The target is an anti-sigma factor antagonist from a Planctomycetaceae bacterium.

Target sequence: MSNESRITMQNEGDVLILEIQEPRISEGLVIEALSSELEIILQDSKYKKVLLDLHQVELMSSGMLSVLVRLYRELAERNGRFALCGVRPSVQKVFQITRLDQLFRIEPDVIYGISRLNK

Starting nanobody, numbered sequentially along the chain: QVQLVESGGGLVQAGGTLKLSCAASGSTSSIVLMAWYRQAPGKQRELVASILLGFLIEYADSVKGRFTISKDNAENTLYLRMNSLKPEDTAVYYCKAISDIDFDLYRYWGQGTQVTVSS

Predicted complex (target, then binder):
């Protein structure tokens, strides 16, 4: 039975890279599943530099933004760092309309994301 | 490098209205969150209202519908309009700001302003 995670985890040094495997993040059940999986992963407070890679995401509704704001707040509370990368133009508009591009550090790809988190 | 100065506190009868101000000065462009907290004698300091990025607002349940937080971005001034004041709103009200400078979070507090609500 396939029980595939919607998130792939990789470590590069002390940076935790979370690649989202869902191309369309618009349904409430998908958003809830992603939120729950992220919550479980980040229960481990050793993760202080987190890069969320959205390069496979083709569509994202505003419902997912509340999950991302919560991640920002949780990382900020533990004095960690949170960045995004691989945001497609179709998804970039969601951040711009909501002005969350002023809050989030959004980099072109994983390489730039890691560099930003290691500043 | 952020200084916060509260004003507008005072003595008011129950049912009255007050408007608190918090003027922010210094390196204000990095401020991502501003908030009002209050501390009654013998109690812990508690969140009253917060505003993230000048538009994402939260209120404590005890003040919803009675208090309104707002921010003038041009003046870098945070406001709290308090309507239908009750004796239990009596407290020292503090302004808080959080700056995010390339993942370094800085937390600033004002000196507080006394609000006293008489029955």
């Amino acid at each position: 039975m396939s029980n595939e995670s919607r998130i792939t985890m990789q470590n590069e040094g002390d940076v935790l890279i979370l690649e989202i495997q869902e191309p369309r993040i618009s349904e409430g059940l998908v958003i809830e599943a992603l939120s729950s999986e992220l919550e479980i992963i980040l229960q481990d407070s050793k993760y202080k530099k987190v890069l969320l890679d959205l390069h496979q995401v083709e569509l994202m509704s505003s419902g997912m933004l509340s999950v991302l704001v919560r991640l920002y707040r949780e990382l900020a509370e533990r004095n960690g760092r949170f960045a995004l990368c691989g945001v497609r133009p179709s998804v970039q508009k969601v951040f711009q309309i909501t002005r969350l591009d002023q809050l989030f550090r959004i980099e072109p790809d994983v390489i730039y994301g890691i560099s930003r988190l290691n500043k | 490098q952020v200084q916060l100065v509260e004003s507008g506190g005072g003595l008011v009868q129950a049912g009255g209205t007050l408007k608190l101000s918090c003027a922010a000065s210094g390196s204000t462009s990095s401020i991502v969150l501003m908030a009002w907290y209050r501390q009654a004698p013998g109690k812990q300091r508690e969140l009253v209202a917060s505003i993230l990025l000048g538009f994402l607002i939260e209120y404590a349940d005890s003040v919803k519908g009675r208090f309104t937080i707002s921010k003038d971005n041009a003046e870098n001034t945070l406001y709290l309009r308090m309507n239908s004041l009750k004796p239990e709103d009596t407290a020292v009200y503090y302004c808080k700001a959080i700056s995010d400078i390339d993942f370094d979070l800085y937390r600033y507090w004002g000196q507080g302003t006394q609000v006293t609500v008489s029955s």

Nothing here is measured in a lab: all structures and outcomes are computed predictions.

## Design 1

Sort the binder substitutions L53F and D100R, made together, into one predicted bin: stronger binder, weaker binder, or no change.

Result: A much weaker binder is predicted. In the starting design, Leu53 in CDR2 rests against target Leu103, while Asp100 in CDR3 hydrogen-bonds to target Tyr72 and forms a salt bridge with target Arg105. The variant cannot be placed reliably on the target. Arginine may repel Arg105, but the two substitutions cannot be judged separately. Both are dropped.

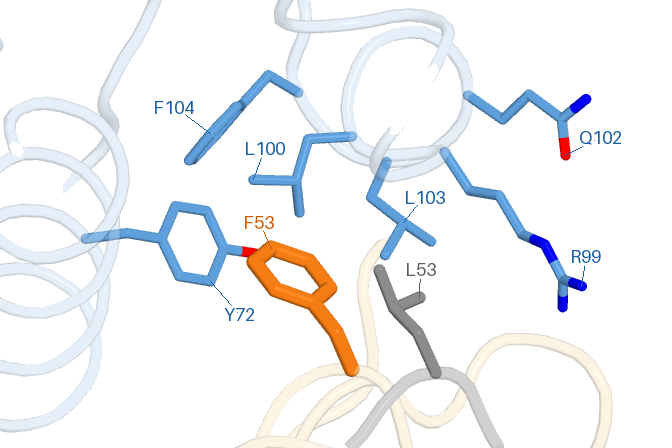
L53F near target Tyr72, Leu100 and Leu103, with the old side chain gray, the new one orange and target residues blue. Throughout, dashed lines are the polar contacts of just the one model drawn; a bond that most other predictions lack is treated as absent in the text.

## Design 2

Do E58N and D102G together tend to improve or spoil predicted binding?

Result: They spoil it badly in the model. Glu58 in CDR2 pairs with target Arg73, and Asp102 in CDR3 pairs with target Arg116 and touches Lys119. No dependable complex emerges for the variant. Removing two negative charges from a positively charged surface is a plausible cause, so far without a way to divide the blame. The starting design stays.

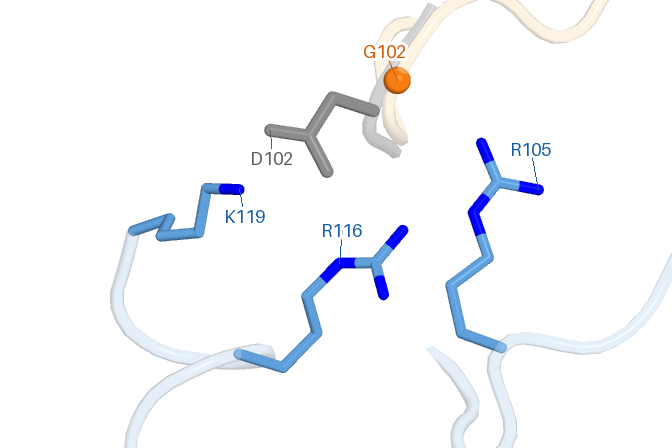
D102G near target Arg105, Arg116 and Lys119.

## Design 3

What is the predicted effect of L105F on binding?

Result: Positive. The binder's Leu105, in CDR3, touches only target Ala76, whereas phenylalanine also reaches Tyr72 and Asn79. The broad ring probably covers this helix end more fully. Elsewhere, binder Leu52 meets target Val69, and binder Arg107 gains a hydrogen bond to the backbone of target Glu77. L105F is carried forward.

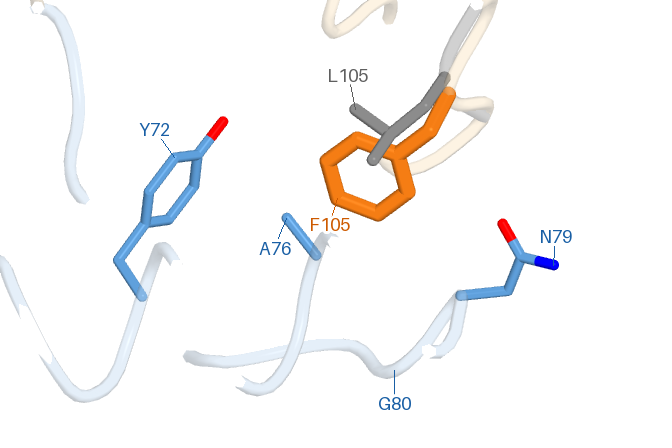
L105F beside target Tyr72, Ala76, Asn79 and Gly80.

## Design 4

After E58I, is the binder expected to hold the target more or less avidly?

Result: Far less avidly, the model suggests. Binder Glu58 both lies against target Arg73 and forms a salt bridge with it. Isoleucine keeps the touch but loses the bridge, which implies that the charge is what counts here. Glu58 stays.

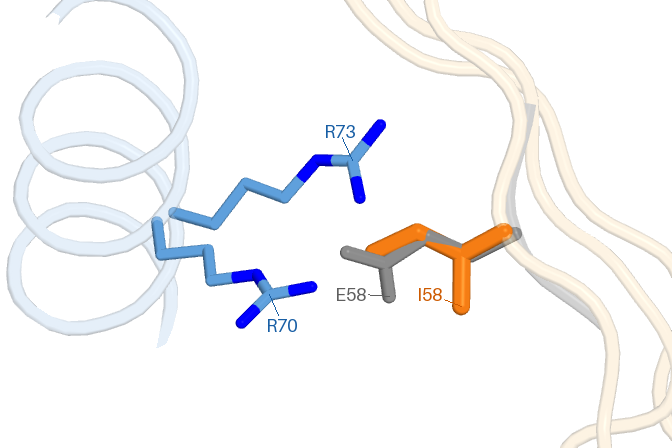
E58I near target Arg70 and Arg73.

## Design 5

Where does L56Y belong in the predictions: stronger binder, weaker binder, or no change?

Result: Stronger binder, as modelled. Leu56 in CDR2 touches target Val69, and its backbone hydrogen-bonds to target Arg73. Tyrosine loses that bond but keeps Val69 and extends to target Leu100, so wider hydrophobic coverage may outweigh the loss. Target Tyr72 also trades contact with binder Phe105 for binder Leu52. Tyr56 joins Phe105 in the best design so far.

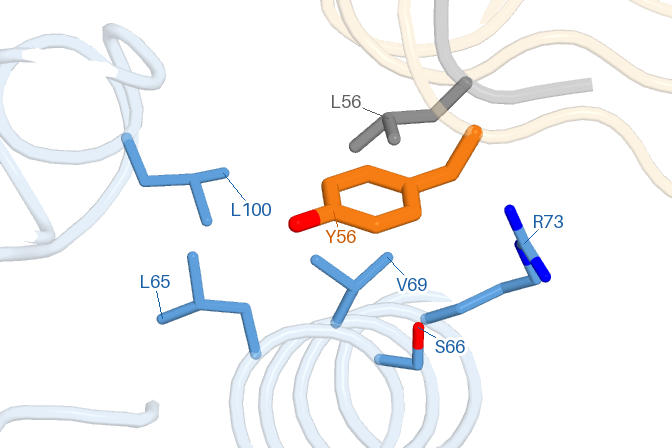
L56Y near target Val69, Arg73 and Leu100.

## Design 6

Is F55W likely to improve or spoil binding to the target?

Result: It is predicted to spoil it. Phe55 in CDR2 has no lasting contact, while tryptophan reaches target Thr98. Binder Tyr56 gains a hydrogen bond to the backbone of target Ser66, and binder Phe105 regains target Tyr72. However, binder Leu52, Tyr56 and Arg107 lose their contacts with target Tyr72, Leu100 and Glu77, respectively. The larger ring may unsettle its neighbours, and this design is set aside.

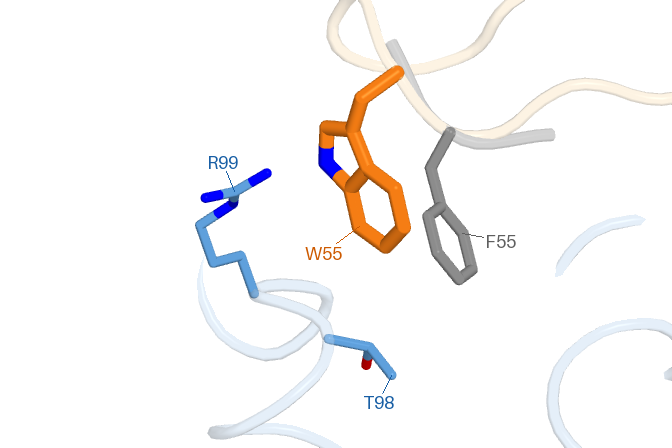
F55W near target Thr98 and Arg99.

## Design 7

What effect is D100L predicted to have on binding?

Result: Negative, and strongly so. Leucine can make neither binder Asp100's hydrogen bond to target Tyr72 nor its salt bridge with target Arg105, and the model finds no convincing arrangement for the complex. The site appears to need the carboxylate, which may also help explain Design 1. Asp100 stays.

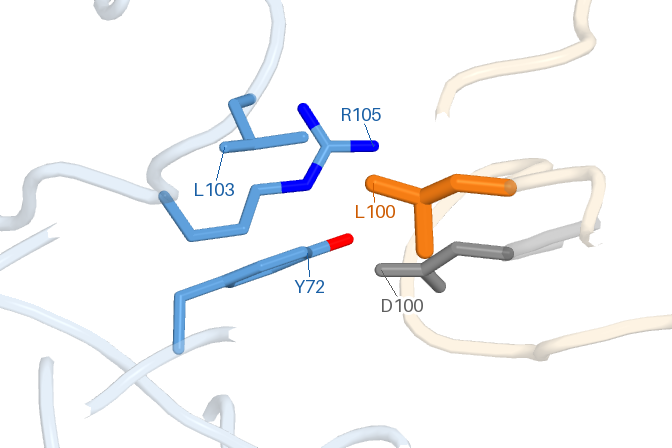
D100L near target Tyr72, Leu103 and Arg105.

## Design 8

With L52M and F55W together, should the binder hold on more or less avidly?

Result: More avidly, by prediction. Leu52 in CDR2 touches target Val69, Tyr72 and Leu103, and methionine keeps these while adding Arg73. Trp55 now lies on target Val69 and Leu100, where Phe55 had no regular partner, and binder Tyr56 moves from Leu100 to target Arg70.

This design differs from Design 6 only by L52M, so methionine helps when Trp55 is present, perhaps because its flexible chain lets the rings settle. Whether it would help alone is untested. Both substitutions are carried forward.

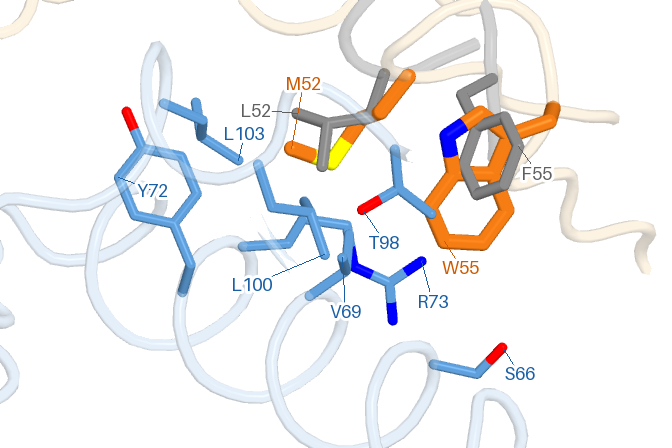
L52M and F55W near target Val69, Tyr72, Arg73, Leu100 and Leu103.

## Design 9

Sort R107N by its predicted outcome: stronger binder, weaker binder, or no change.

Result: A weaker binder is predicted. Arg107 in CDR3 hydrogen-bonds to target Asn79 and to the backbone of Ala76 and Glu77. The shorter asparagine loses the Glu77 bond. New contacts appear, including one from binder Tyr37 to Glu77, but binder Met52, Trp55 and Tyr56 lose target Arg73, Val69 and Arg70, respectively. Arginine's reach and multiple hydrogen-bond donors probably suit this helix end better, and it stays.

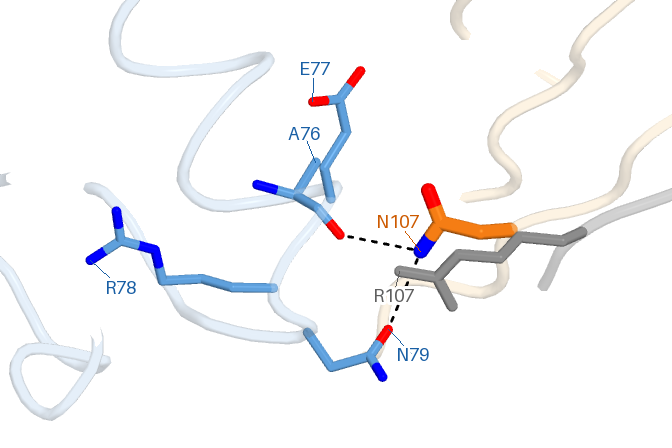
R107N beside target Ala76, Glu77 and Asn79.

## Design 10

Do Y56L and F105L together tend to improve or spoil modelled binding?

Result: They spoil it severely in the model. Binder Tyr56 covers target Ser66, Val69 and Arg70, but leucine retains only Val69. At binder position 105, leucine keeps target Ala76 and loses Asn79. Binder Arg107 also loses its bond to target Glu77. The individual costs are unknown, but the outcome fits the earlier gains from each ring. Both rings stay.

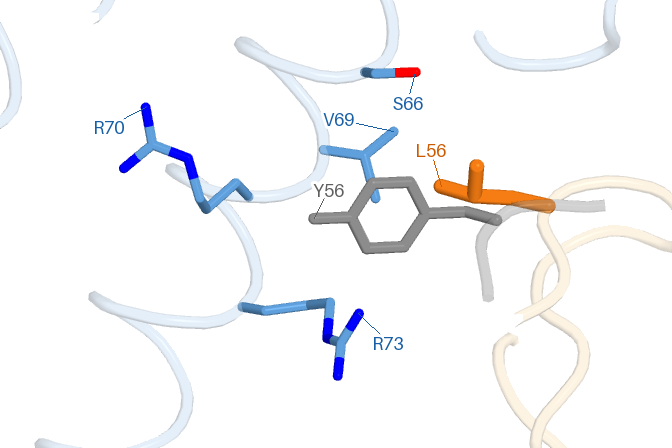
Y56L near target Ser66, Val69 and Arg70.

## Design 11

What verdict describes the predicted effect of F105S on binding?

Result: Negative, by a wide margin. Serine keeps binder Phe105's contact with target Ala76 but not with Asn79. CDR3 finds other contacts, including a salt bridge from binder Asp104 to target Arg81, while CDR2 loses some with target Val69, Arg70 and Arg73. The ring may help seat the whole nanobody, so Phe105 is retained.

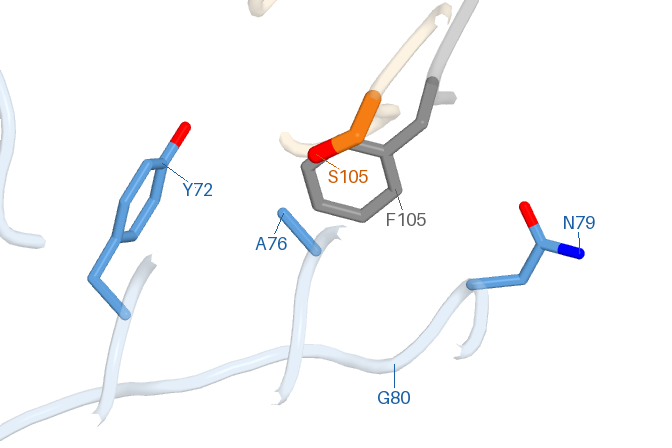
F105S near target Tyr72, Ala76 and Asn79.

## Design 12

After E58R, is binding expected to be more or less avid?

Result: Less avid, the prediction indicates. Binder Glu58's salt bridge with target Arg73 gives way to two positive charges close together. Losing the bridge is the likely cost shared with E58I. Isoleucine's drop was larger, though on an earlier design, and the contacts do not explain why. Glu58 remains.

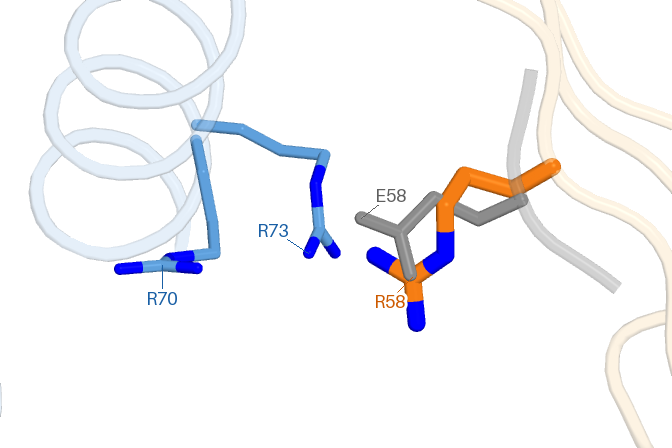
E58R near target Arg70 and Arg73.

## Design 13

Which predicted bin fits L33V: stronger binder, weaker binder, or no change?

Result: Essentially no change is predicted. Leu33 in CDR1 leans on target Arg73, which the shorter valine only grazes. That contact seems to contribute little. With no gain, Leu33 is kept.

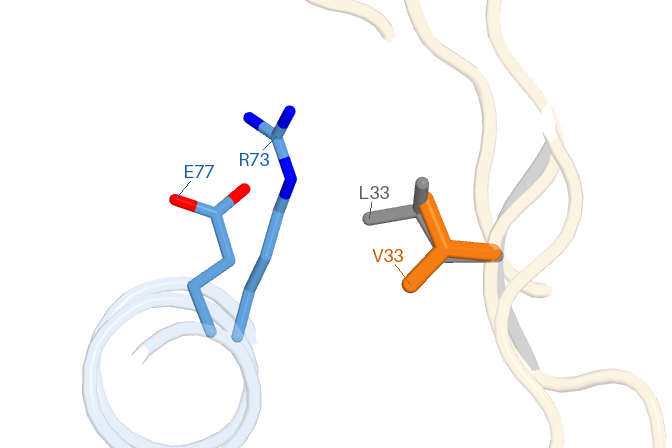
L33V near target Arg73 and Glu77.

## Design 14

Would you expect R107Q to improve or spoil binding?

Result: It is predicted to spoil it greatly. Glutamine keeps binder Arg107's hydrogen bond to the backbone of target Glu77 but loses those to Ala76 and Asn79. Binder Phe105 shifts from Asn79 to target Tyr72 and Gly80, and binder Asp102 and Asp104 lose their salt bridges with target Arg116 and Lys119. Neither amide tried here reproduces arginine's network, which may steady CDR3. Arg107 stays.

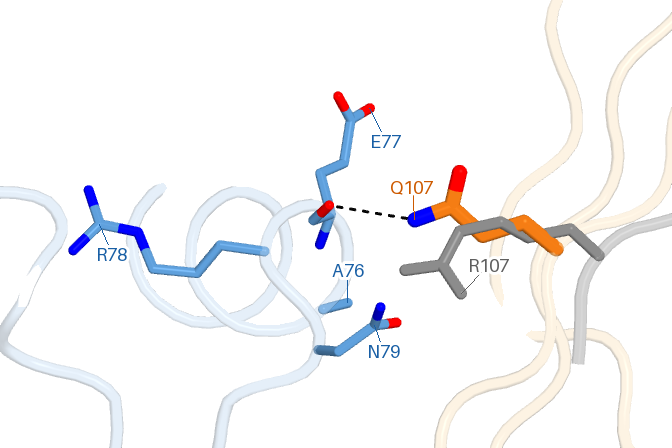
R107Q beside target Ala76, Glu77 and Asn79.

## Design 15

How does D100I affect predicted binding?

Result: Negatively, with a large predicted loss. Isoleucine touches target Tyr72 but gives up binder Asp100's hydrogen bond to it and the salt bridge with target Arg105. Binder Phe105 gains Tyr72, while binder Val32 and Met52 lose it, and binder Tyr56 leaves target Arg70. As with leucine, a hydrophobic side chain seems a poor replacement for the carboxylate. Asp100 remains.

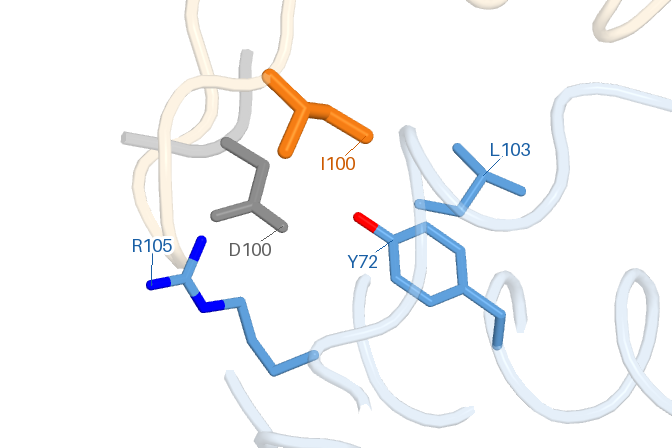
D100I near target Tyr72, Leu103 and Arg105.

## Design 16

Does S30G leave the modelled binder holding the target more or less avidly?

Result: Apparently neither; predicted binding looks unchanged. Position 30 in CDR1 makes no persistent target contact as serine or glycine, so there is probably little to gain or lose. Ser30 is kept.

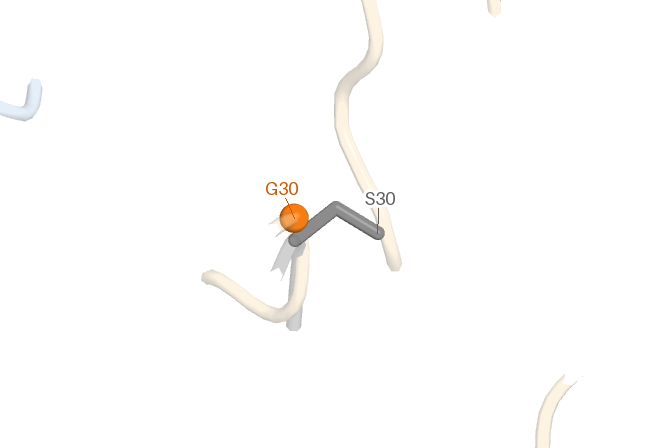
S30G, with no target residue close enough to be drawn.

## Design 17

Sort M52I into a predicted bin: stronger binder, weaker binder, or no change.

Result: Weaker binder, as computed. Isoleucine keeps binder Met52's contacts with target Val69 and Arg73 but misses Tyr72 and Leu103. Binder Leu53 also loses target Leu100, and binder Tyr56 loses target Arg70. A long, unbranched chain probably spans this patch better than a branched one. Met52 stays.

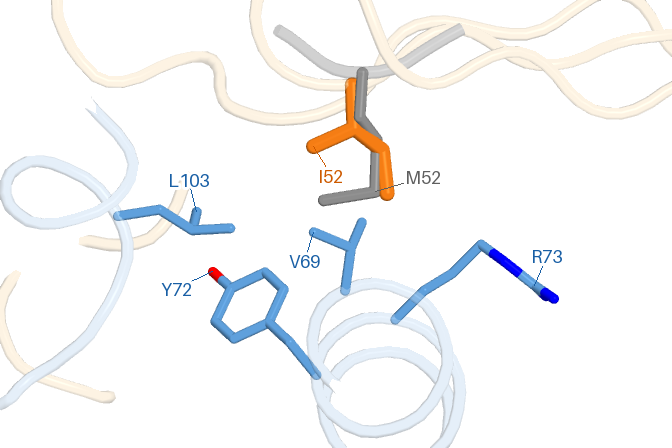
M52I near target Val69, Tyr72, Arg73 and Leu103.

## What the predictions favor

The best design overall is Design 8, which carries L52M, F55W, L56Y and L105F. It is predicted to bind far better than the starting nanobody, with a confidently modelled interface.

Final sequence: QVQLVESGGGLVQAGGTLKLSCAASGSTSSIVLMAWYRQAPGKQRELVASIMLGWYIEYADSVKGRFTISKDNAENTLYLRMNSLKPEDTAVYYCKAISDIDFDFYRYWGQGTQVTVSS

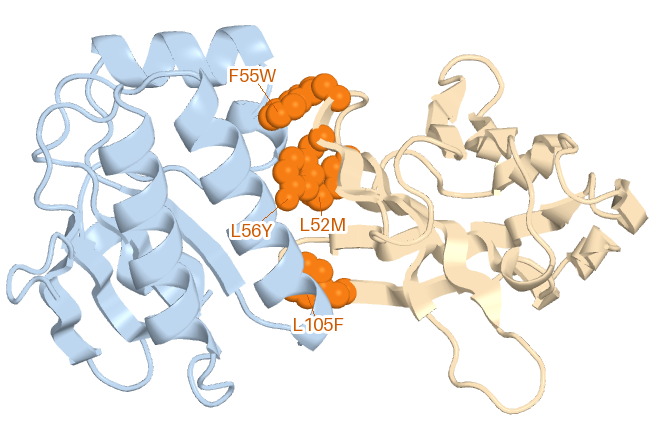
The whole final complex, with the target pale blue, the binder pale orange and side chains that differ from the start as orange spheres.

The predictions favor broad coverage of the target's patch around Val69, Tyr72, Leu100 and Leu103. The binder supplies flexible Met52, paired with Trp55, and aromatic Tyr56, while Val32 and Leu53 add further packing. At the helix end around target Ala76, Glu77 and Asn79, they favor a ring at binder position 105 and arginine's hydrogen bonds at 107.

They also favor acids facing the target's arginines: binder Glu58 for Arg73, and binder Asp100 for Arg105 and Tyr72. Binder Asp102 and Asp104 pair with target Arg116 and Lys119, binder Lys96 pairs with target Glu77, and binder Phe103 lies near the target's C-terminus, though none of these is tested alone.

The models argue against removing the negative charge at binder position 58 or 100, shrinking the rings at 56 and 105, replacing Arg107 with an amide, putting isoleucine at 52, or adding Trp55 beside Leu52. The small substitutions tried at binder positions 30 and 33 make little predicted difference.